The target was a carboxypeptidase regulatory-like domain-containing protein from Bremerella, possibly a single domain of it, and the binder was a nanobody.

Target sequence: MNLTRNQWRQILPLLSILALTVGCGQTTYDGVGAVEGTITLDGHAYPNAMITFSPINGGRPSNGLTDEQGHYELVYIRTQKGAEVGQHSVKILTMPEKHNGPGMPSTAMPKEVLPIRYNRRSELKATVEEKANTIDFALESK

Starting nanobody: QVQLQESGGGLVQPGGSLRLSCAASGTSSNLFFSGWYRQAPGKERELVASIYIFDVTYYAESVEGRFTISRDNVKNTLYLQMNSLKPEDTAMYYCRDYMDGSWGQGTQVTVSS

Structure prediction before any mutation:
């Protein structure tokens, strides 16, 4: 009943747990909230749209791309999702279609489909809170 | 407003290499949707290369295989690595932030024998 080997082996796993607790915890970015949402154009899901949240006071922007259902998630840095807490200027652009031939012609310039009030002269704003955020954009073509 | 500053231009012999940089600063700058253009004297400004989110890239046919666009999101800097330079690559090179529509002031690249 009093096997010192079994007690010692149980102590070793506890020491391994202590070593894990001494290391720095997972890197988290304080002041970042997860952001997801849906983009529609004239009431229809709008796929293949690039969305950027840019903090109005400076800092790191976050980006997303809408799927076929018009749903996006923001990426902050590397694999961390979200955006900095606070107010953002929001820009939405349509990703250019891939060309199936040789590289892009030298005279070609991407044409933006969405009104400039959603991108180059964006009027879109959003506030990100330190929590999971659902932020939708109902765009109009006119 | 985004401010863009190009650097790294200069005089180089044919077959040489240059690396252009475009530093972005100001509120909301990010260069996640951006590119390089060039303009030779008396010619229209033309697209050289674009980079989009998730490092999707596009190149003009005249530079594909010789030029490489890249971005450093930490430094907020756009790059153009230009290899195997030819006299026809001589131009003023500009970066552009597509999200804001801003242009830099340009950096001169001259390729001459």
């Amino acid at each position: 009943m009093n096997l010192t080997r079994n007690q010692w082996r149980q102590i070793l796993p506890l020491l391994s747990i202590l070593a894990l607790t001494v290391g720095c915890g997972q890197t988290t970015y304080d002041g970042v909230g997860a952001v997801e949402g849906t983009i529609t154009l004239d009431g229809h899901a709008y796929p293949n749209a690039m969305i950027t949240f840019s903090p109005i006071n400076g800092g790191r922007p976050s980006n997303g791309l809408t799927d076929e259902q018009g749903h996006y998630e923001l990426v902050y840095i590397r694999t961390q999702k979200g955006a900095e807490v606070g107010q953002h200027s929001v820009k939405i652009l349509t990703m250019p279609e891939k060309h199936n031939g040789p590289g892009m012609p030298s005279t070609a310039m991407p044409k933006e489909v969405l009104p400039i009030r959603y991108n180059r002269r964006s009027e879109l704003k959003a506030t990100v809170e330190e929590k999971a955020n659902t932020i939708d954009f109902a765009l109009e073509s006119k | 407003q985004v401010q863009l500053q190009e650097s790294g231009g200069g005089l180089v012999q044919p077959g040489g290499s240059l690396r252009l940089s475009c530093a972005a600063s100001g509120t909301s700058s990010n260069l996640f949707f951006s590119g390089w253009y060039r303009q030779a004297p008396g010619k229209e400004r033309e697209l050289v290369a674009s980079i989009y989110i998730f490092d999707v890239t596009y190149y003009a046919e005249s530079v594909e295989g010789r030029f490489t666009i890249s971005r450093d999101n930490v430094k907020n800097t756009l790059y153009l690595q230009m290899n195997s330079l030819k006299p026809e690559d001589t131009a003023m090179y500009y970066c552009r932030d597509y999200m804001d529509g801003s242009w830099g002031q340009g950096t001169q690249v001259t390729v001459s024998s």

The target site combined strand residues, including M50, N63, K91 and L93, with loops bearing P61, M95, P96, M104 and R120. The nanobody met it with its framework and its binding loops, CDR1 to CDR3. Numbering is sequential along each chain and follows no antibody scheme. All structures and effects here came from a predictive model, and real binding may differ.

## Candidate 1: position 52

Y to L at position 52 of the nanobody scored below the starting design. The CDR2 tyrosine had rested against target M50, M95 and P96, whereas with leucine the complex could not be modelled reliably. Leucine is hydrophobic too, but may have lacked the broad ring needed to cover this patch.

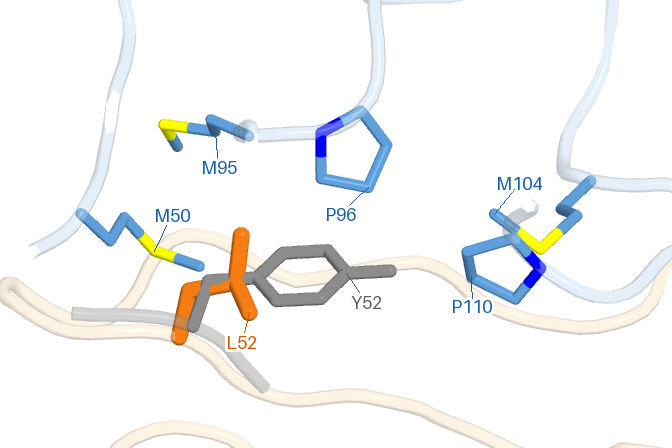
Y to L at position 52 near target M50, M95 and P96, overlaid on the earlier pose, with the old side chain gray, the new one orange and target residues blue. Throughout, dashed lines are the polar contacts of just the one model drawn; the text goes by what most predictions agree on, which may be fewer bonds.

## Candidate 2: position 52

With Y to T at position 52, predicted affinity decreased. The ring's contacts with target M50, M95 and P96 gave way to an uncertain binding mode. Threonine retains a hydroxyl but is much shorter, again suggesting a need for the ring.

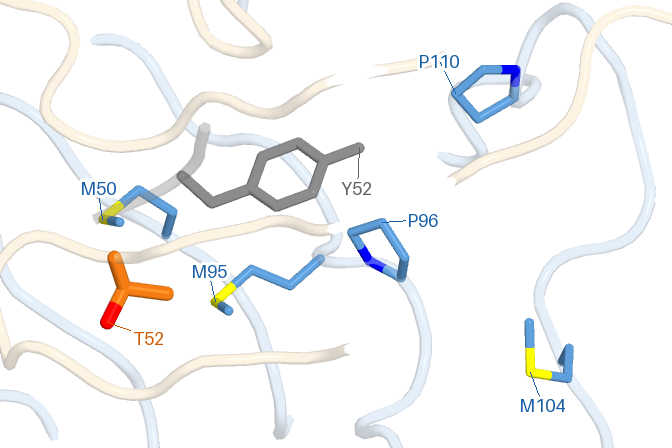
Y to T at position 52, with target M50, M95 and P96.

## Candidate 3: position 100

D to G at position 100 was expected to give a weaker binder. The CDR3 aspartate had only grazed target K91 and R120, yet without it no dependable pose emerged. Opposite charges attract without close packing, so the acid may have contributed more than its contacts implied.

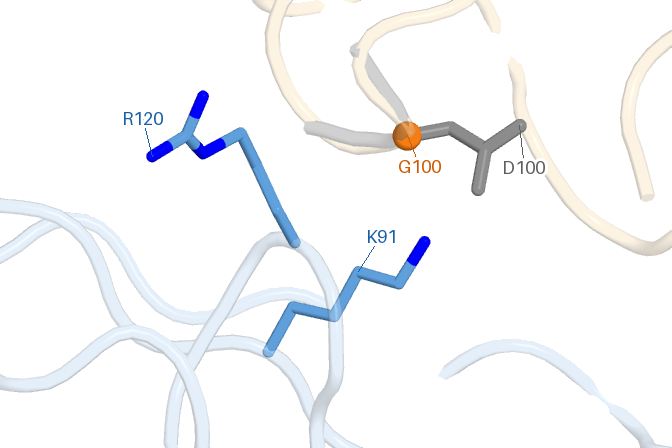
D to G at position 100, overlaid on the earlier pose near target K91 and R120.

## Candidate 4: position 28

S to N at position 28 left predicted affinity about the same. In CDR1, asparagine made fuller contact with target S54, which serine had only brushed. The added contact brought no evident benefit, and the starting design remained the current lead.

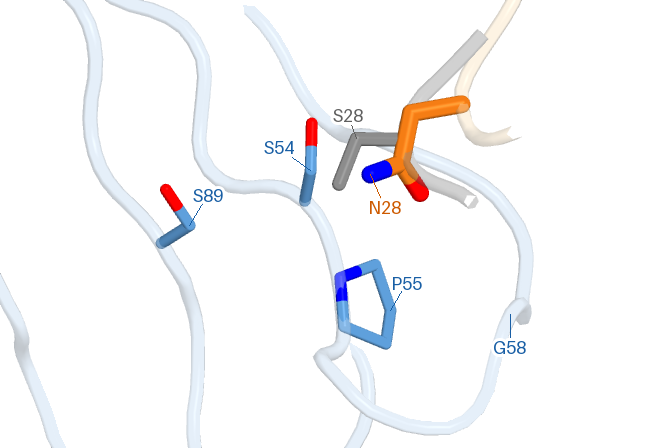
S to N at position 28, with target S54 and P55.

## Candidate 5: position 29

S to Y at position 29 scored level with the current lead. Serine had no consistent partner, and tyrosine just reached target P61. Meanwhile, framework E46 and L47 lost their packing against target S106 and M104, respectively. The mutation was not kept.

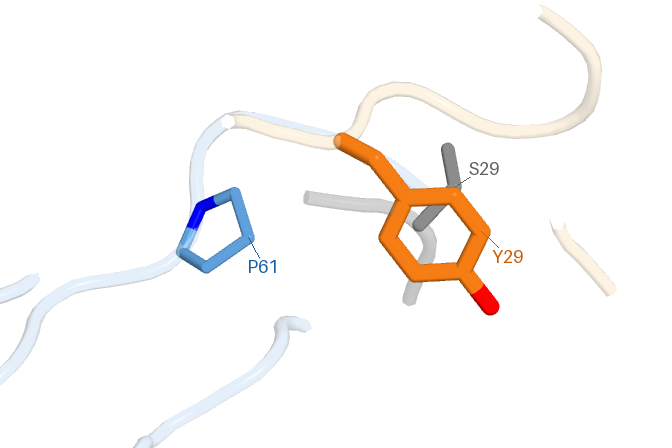
S to Y at position 29, with target P61.

## Candidate 6: position 100

Predicted affinity decreased with D to Q at position 100. Aspartate had lain at the fringe of target K91 and R120, while the glutamine variant could not be placed with confidence. Glutamine is polar but neutral, so polarity alone apparently could not replace the charge.

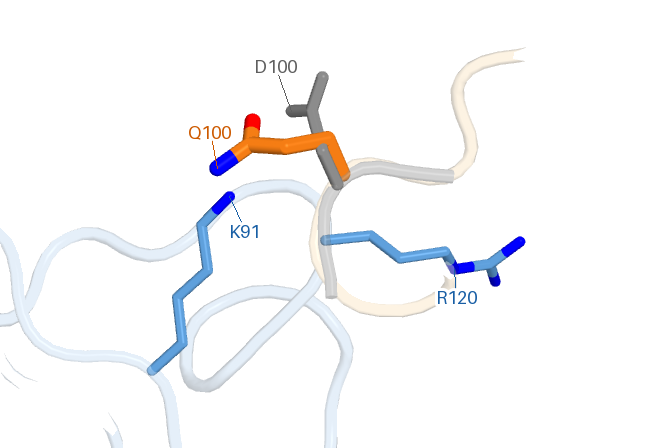
D to Q at position 100, overlaid on the earlier pose near target K91 and R120.

## Candidate 7: position 32

F to I at position 32 made no clear difference to predicted affinity. The CDR1 phenylalanine had contacted target P61 and N63, whereas isoleucine kept only N63 and the pose shifted. A smaller hydrophobic residue seemed tolerable, but the current lead retained phenylalanine.

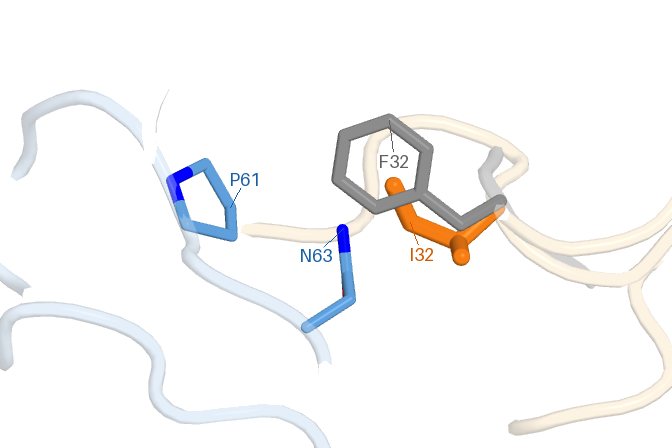
F to I at position 32, with target P61 and N63.

## Candidate 8: position 100

D to R at position 100 scored below the current lead. A positive charge replaced the acid near target K91 and R120, and the modelled complex became unreliable. Repulsion was plausible, but the loss of negative charge was what this candidate shared with the glycine and glutamine variants.

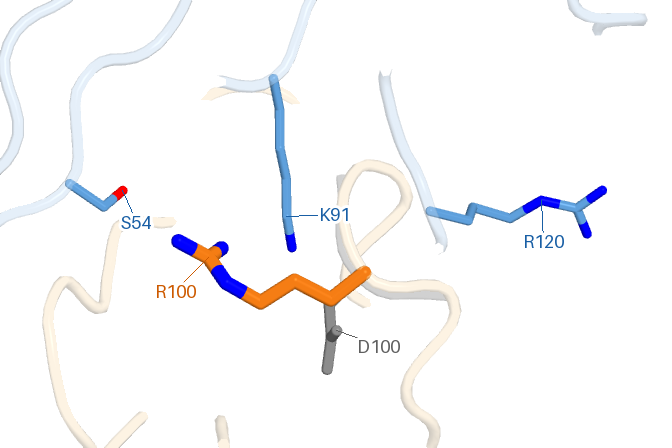
D to R at position 100, overlaid on the earlier pose near target K91 and R120.

## Candidate 9: position 33

F to N at position 33 increased predicted affinity, and this candidate became the current lead. Like phenylalanine, the CDR1 asparagine lay against target M50, and nanobody F54 gained contact with target G64. Removing a bulky ring may have let neighbouring CDR2 settle closer.

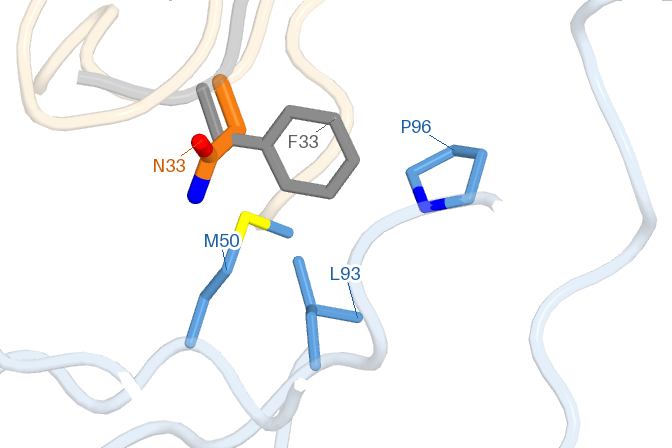
F to N at position 33, with target M50, L93 and P96.

## Candidate 10: position 33

N to D at position 33 was expected to produce a much weaker binder. Asparagine had sat against target M50, but aspartate yielded no trustworthy pose. The two are nearly the same shape, which pointed to the cost of burying a charge beside methionine, or of losing the amide's hydrogen-bond donor.

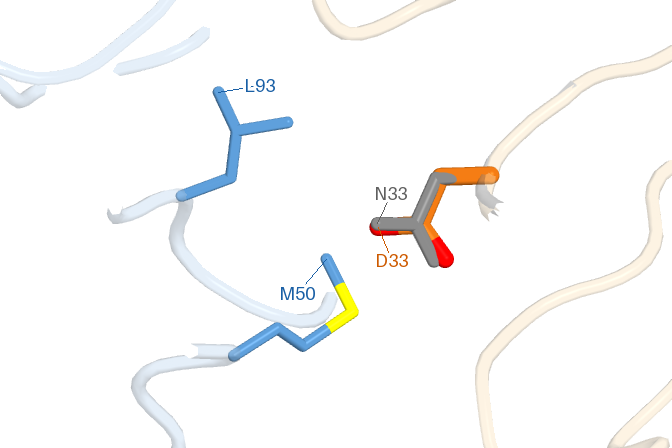
N to D at position 33, overlaid on the earlier pose near target M50 and L93.

## Candidate 11: position 56

V to I at position 56 scored above the current lead and was carried forward. This CDR2 position contacted target M95 both before and after. Isoleucine's extra carbon may have improved the hydrophobic fit against the methionine, although no new partner appeared.

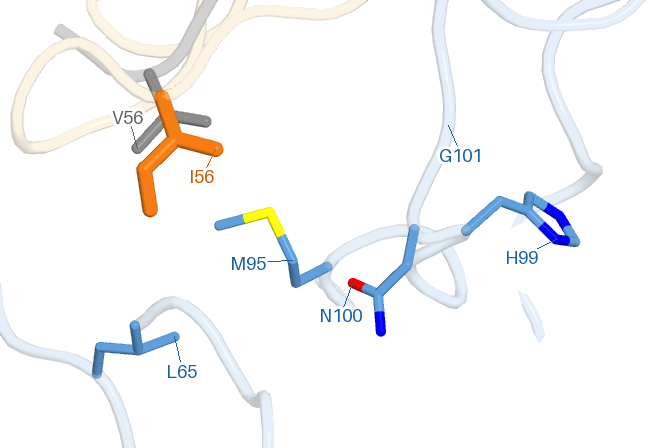
V to I at position 56, with target L65 and M95.

## Candidate 12: position 53

Predicted affinity increased with I to A at position 53, which joined the current lead. Alanine preserved isoleucine's contacts with target M50 and N63 while its surroundings rearranged. Nanobody F54 and M99 took over from N33 and Y52 against target M50, and nanobody Y58 reached target P96. The smaller CDR2 side chain probably made room for this repacking.

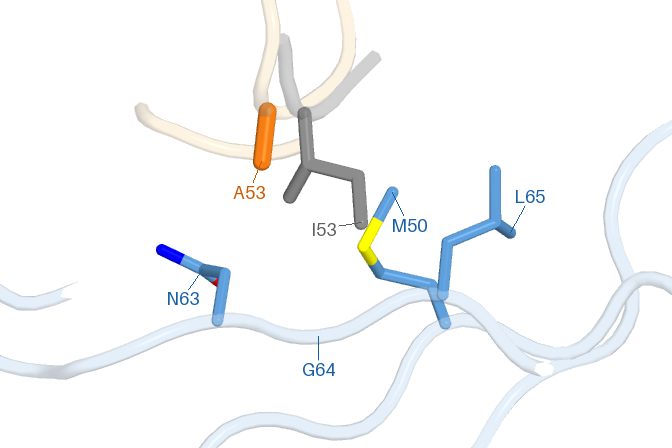
I to A at position 53, with target M50, N63, G64 and L65.

## Candidate 13: position 53

A to F at position 53 was expected to make a weaker binder. Phenylalanine retained target M50 and N63 and extended to target V75, but nanobody F54 lost contact with N63. The ring may have crowded its neighbour, consistent with the earlier preference for alanine over isoleucine.

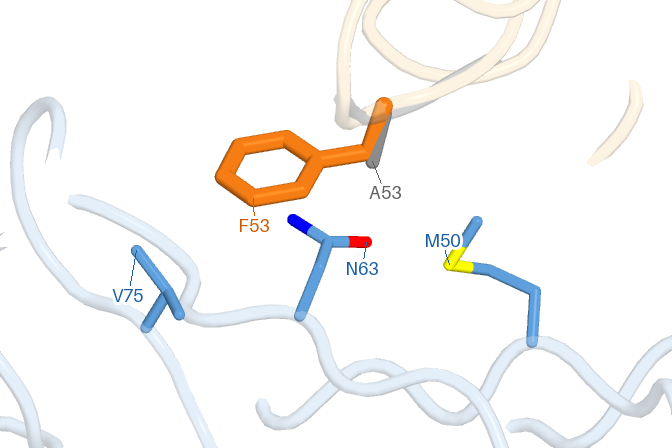
A to F at position 53, with target M50, N63 and V75.

## Candidate 14: position 32

F to K at position 32 scored far below the current lead. Phenylalanine had leaned on target P61, and with lysine the binding mode was unresolved. Since isoleucine had been tolerated in the starting design, the likelier problem was putting a charge in a hydrophobic spot, rather than simply losing the ring.

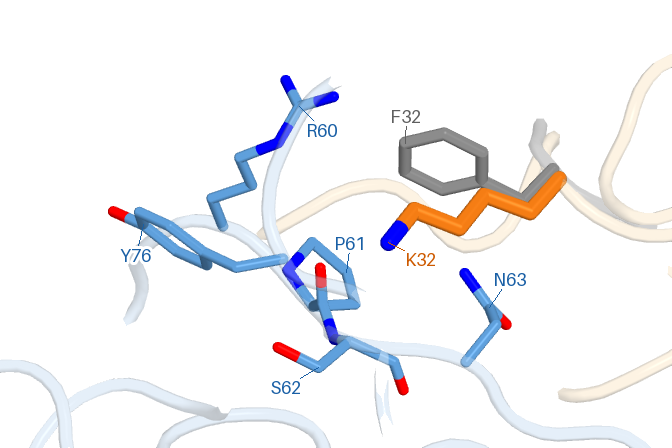
F to K at position 32, overlaid on the earlier pose near target R60, P61 and N63.

## Candidate 15: position 34

After S to T at position 34, predicted affinity was essentially unchanged. Neither CDR1 residue consistently touched the target. Nanobody N33 gained target L93, while nanobody L47, E64 and M99 lost packing against target M104, P102 and M50, respectively. These indirect shifts offered no net advantage, and serine stayed.

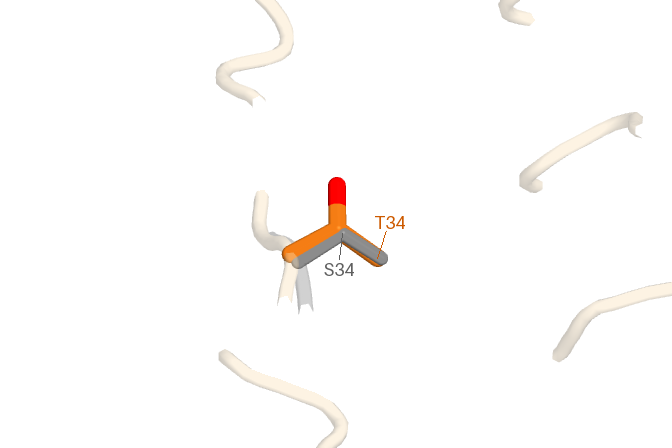
S to T at position 34, with no target residue close enough to be drawn.

## Candidate 16: position 53

A to S at position 53 decreased predicted affinity. Serine kept the contacts with target M50 and N63 and added a hydrogen bond to N63, while framework E64 lost target P102. The new bond may not have repaid the cost of stripping water from a hydroxyl beside methionine.

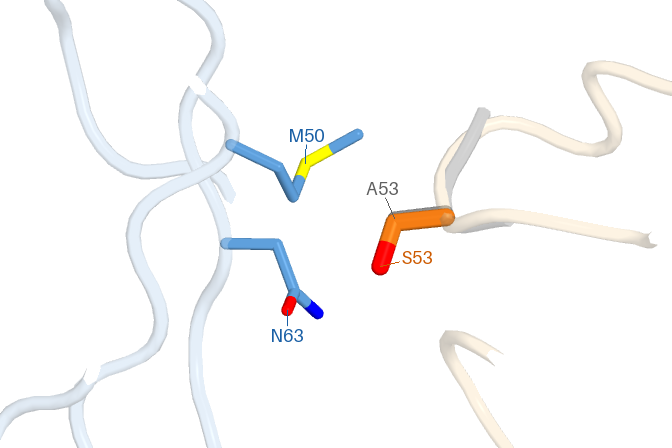
A to S at position 53, with target M50 and N63.

## Candidate 17: position 30

N to Y at position 30 was expected to give a stronger binder and became the current lead. Asparagine had contacted only target P61, whereas the CDR1 tyrosine spread across target G59, R60 and P61. Covering this loop with a flat ring apparently outweighed nanobody M99's loss of contact with target M50 and L93.

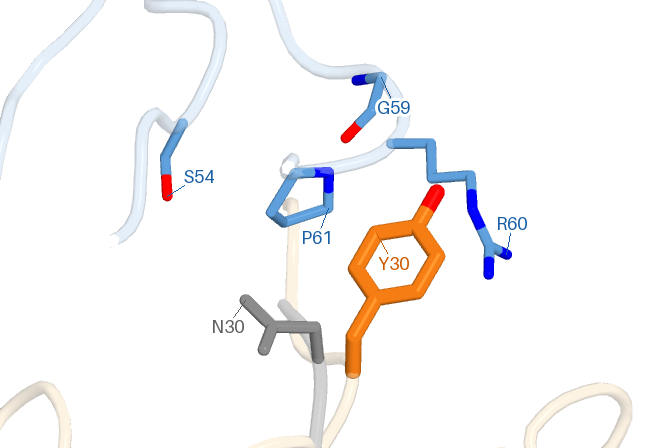
N to Y at position 30, with target G59, R60 and P61.

## Candidate 18: position 52

Y to G at position 52 sharply decreased predicted affinity. Tyrosine had still been lying against target M95 and P96, and removing the side chain left no credible pose. As with leucine and threonine, the loss of aromatic packing was a likely cause.

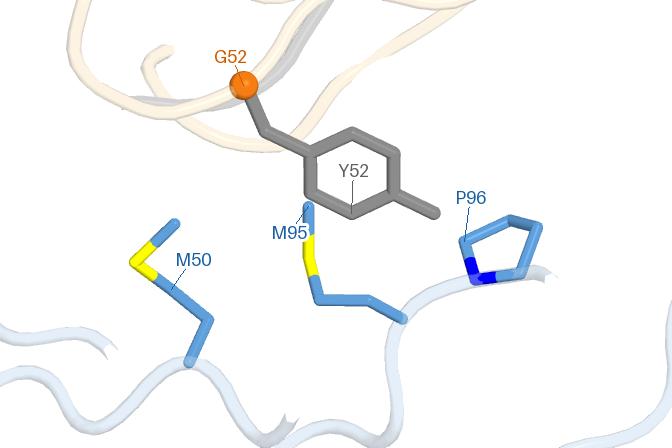
Y to G at position 52, overlaid on the earlier pose near target M50, M95 and P96.

## What the target favored

Candidate 17 was the best overall, scoring far above the starting design with a confidently modelled interface. It carried N to Y at position 30, F to N at position 33, I to A at position 53 and V to I at position 56.

Final nanobody: QVQLQESGGGLVQPGGSLRLSCAASGTSSYLFNSGWYRQAPGKERELVASIYAFDITYYAESVEGRFTISRDNVKNTLYLQMNSLKPEDTAMYYCRDYMDGSWGQGTQVTVSS

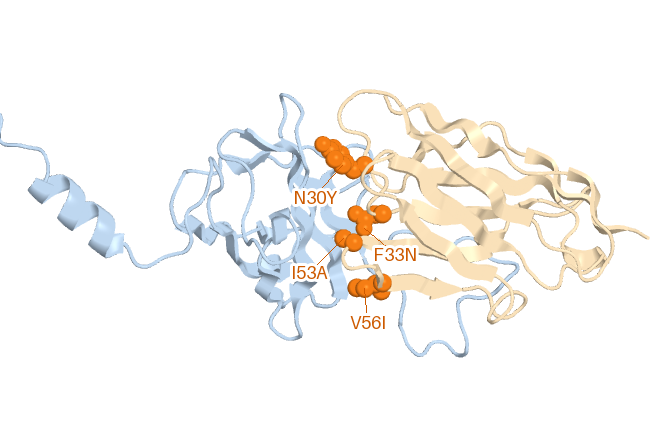
The final complex, with the target pale blue, the nanobody pale orange and the mutated side chains as orange spheres.

The predictions favored broad, hydrophobic coverage of the target's loops: nanobody Y52 on target M95 and P96, I56 on M95, and Y30 along G59 to P61. Nanobody position 32, beside target P61, suited phenylalanine and tolerated isoleucine. Over the strands they favored compact, uncharged nanobody residues: N33, which in the final model hydrogen-bonded to target T52, and A53 against target M50 and N63. In CDR3 they favored keeping the acidic D100, which had started near target K91 and R120.

Other nanobody positions supported the interface but were never mutated. F54 covered target M50, N63, G64 and V75, while Y58, Y59 and M99 hydrogen-bonded to target P96, M104 and K91, respectively. Framework Y37 and W103 met target M109.

The predictions argued against smaller, non-aromatic residues at nanobody position 52, lysine at 32, aspartate at 33, bulk or a hydroxyl at 53, and removing the negative charge at 100.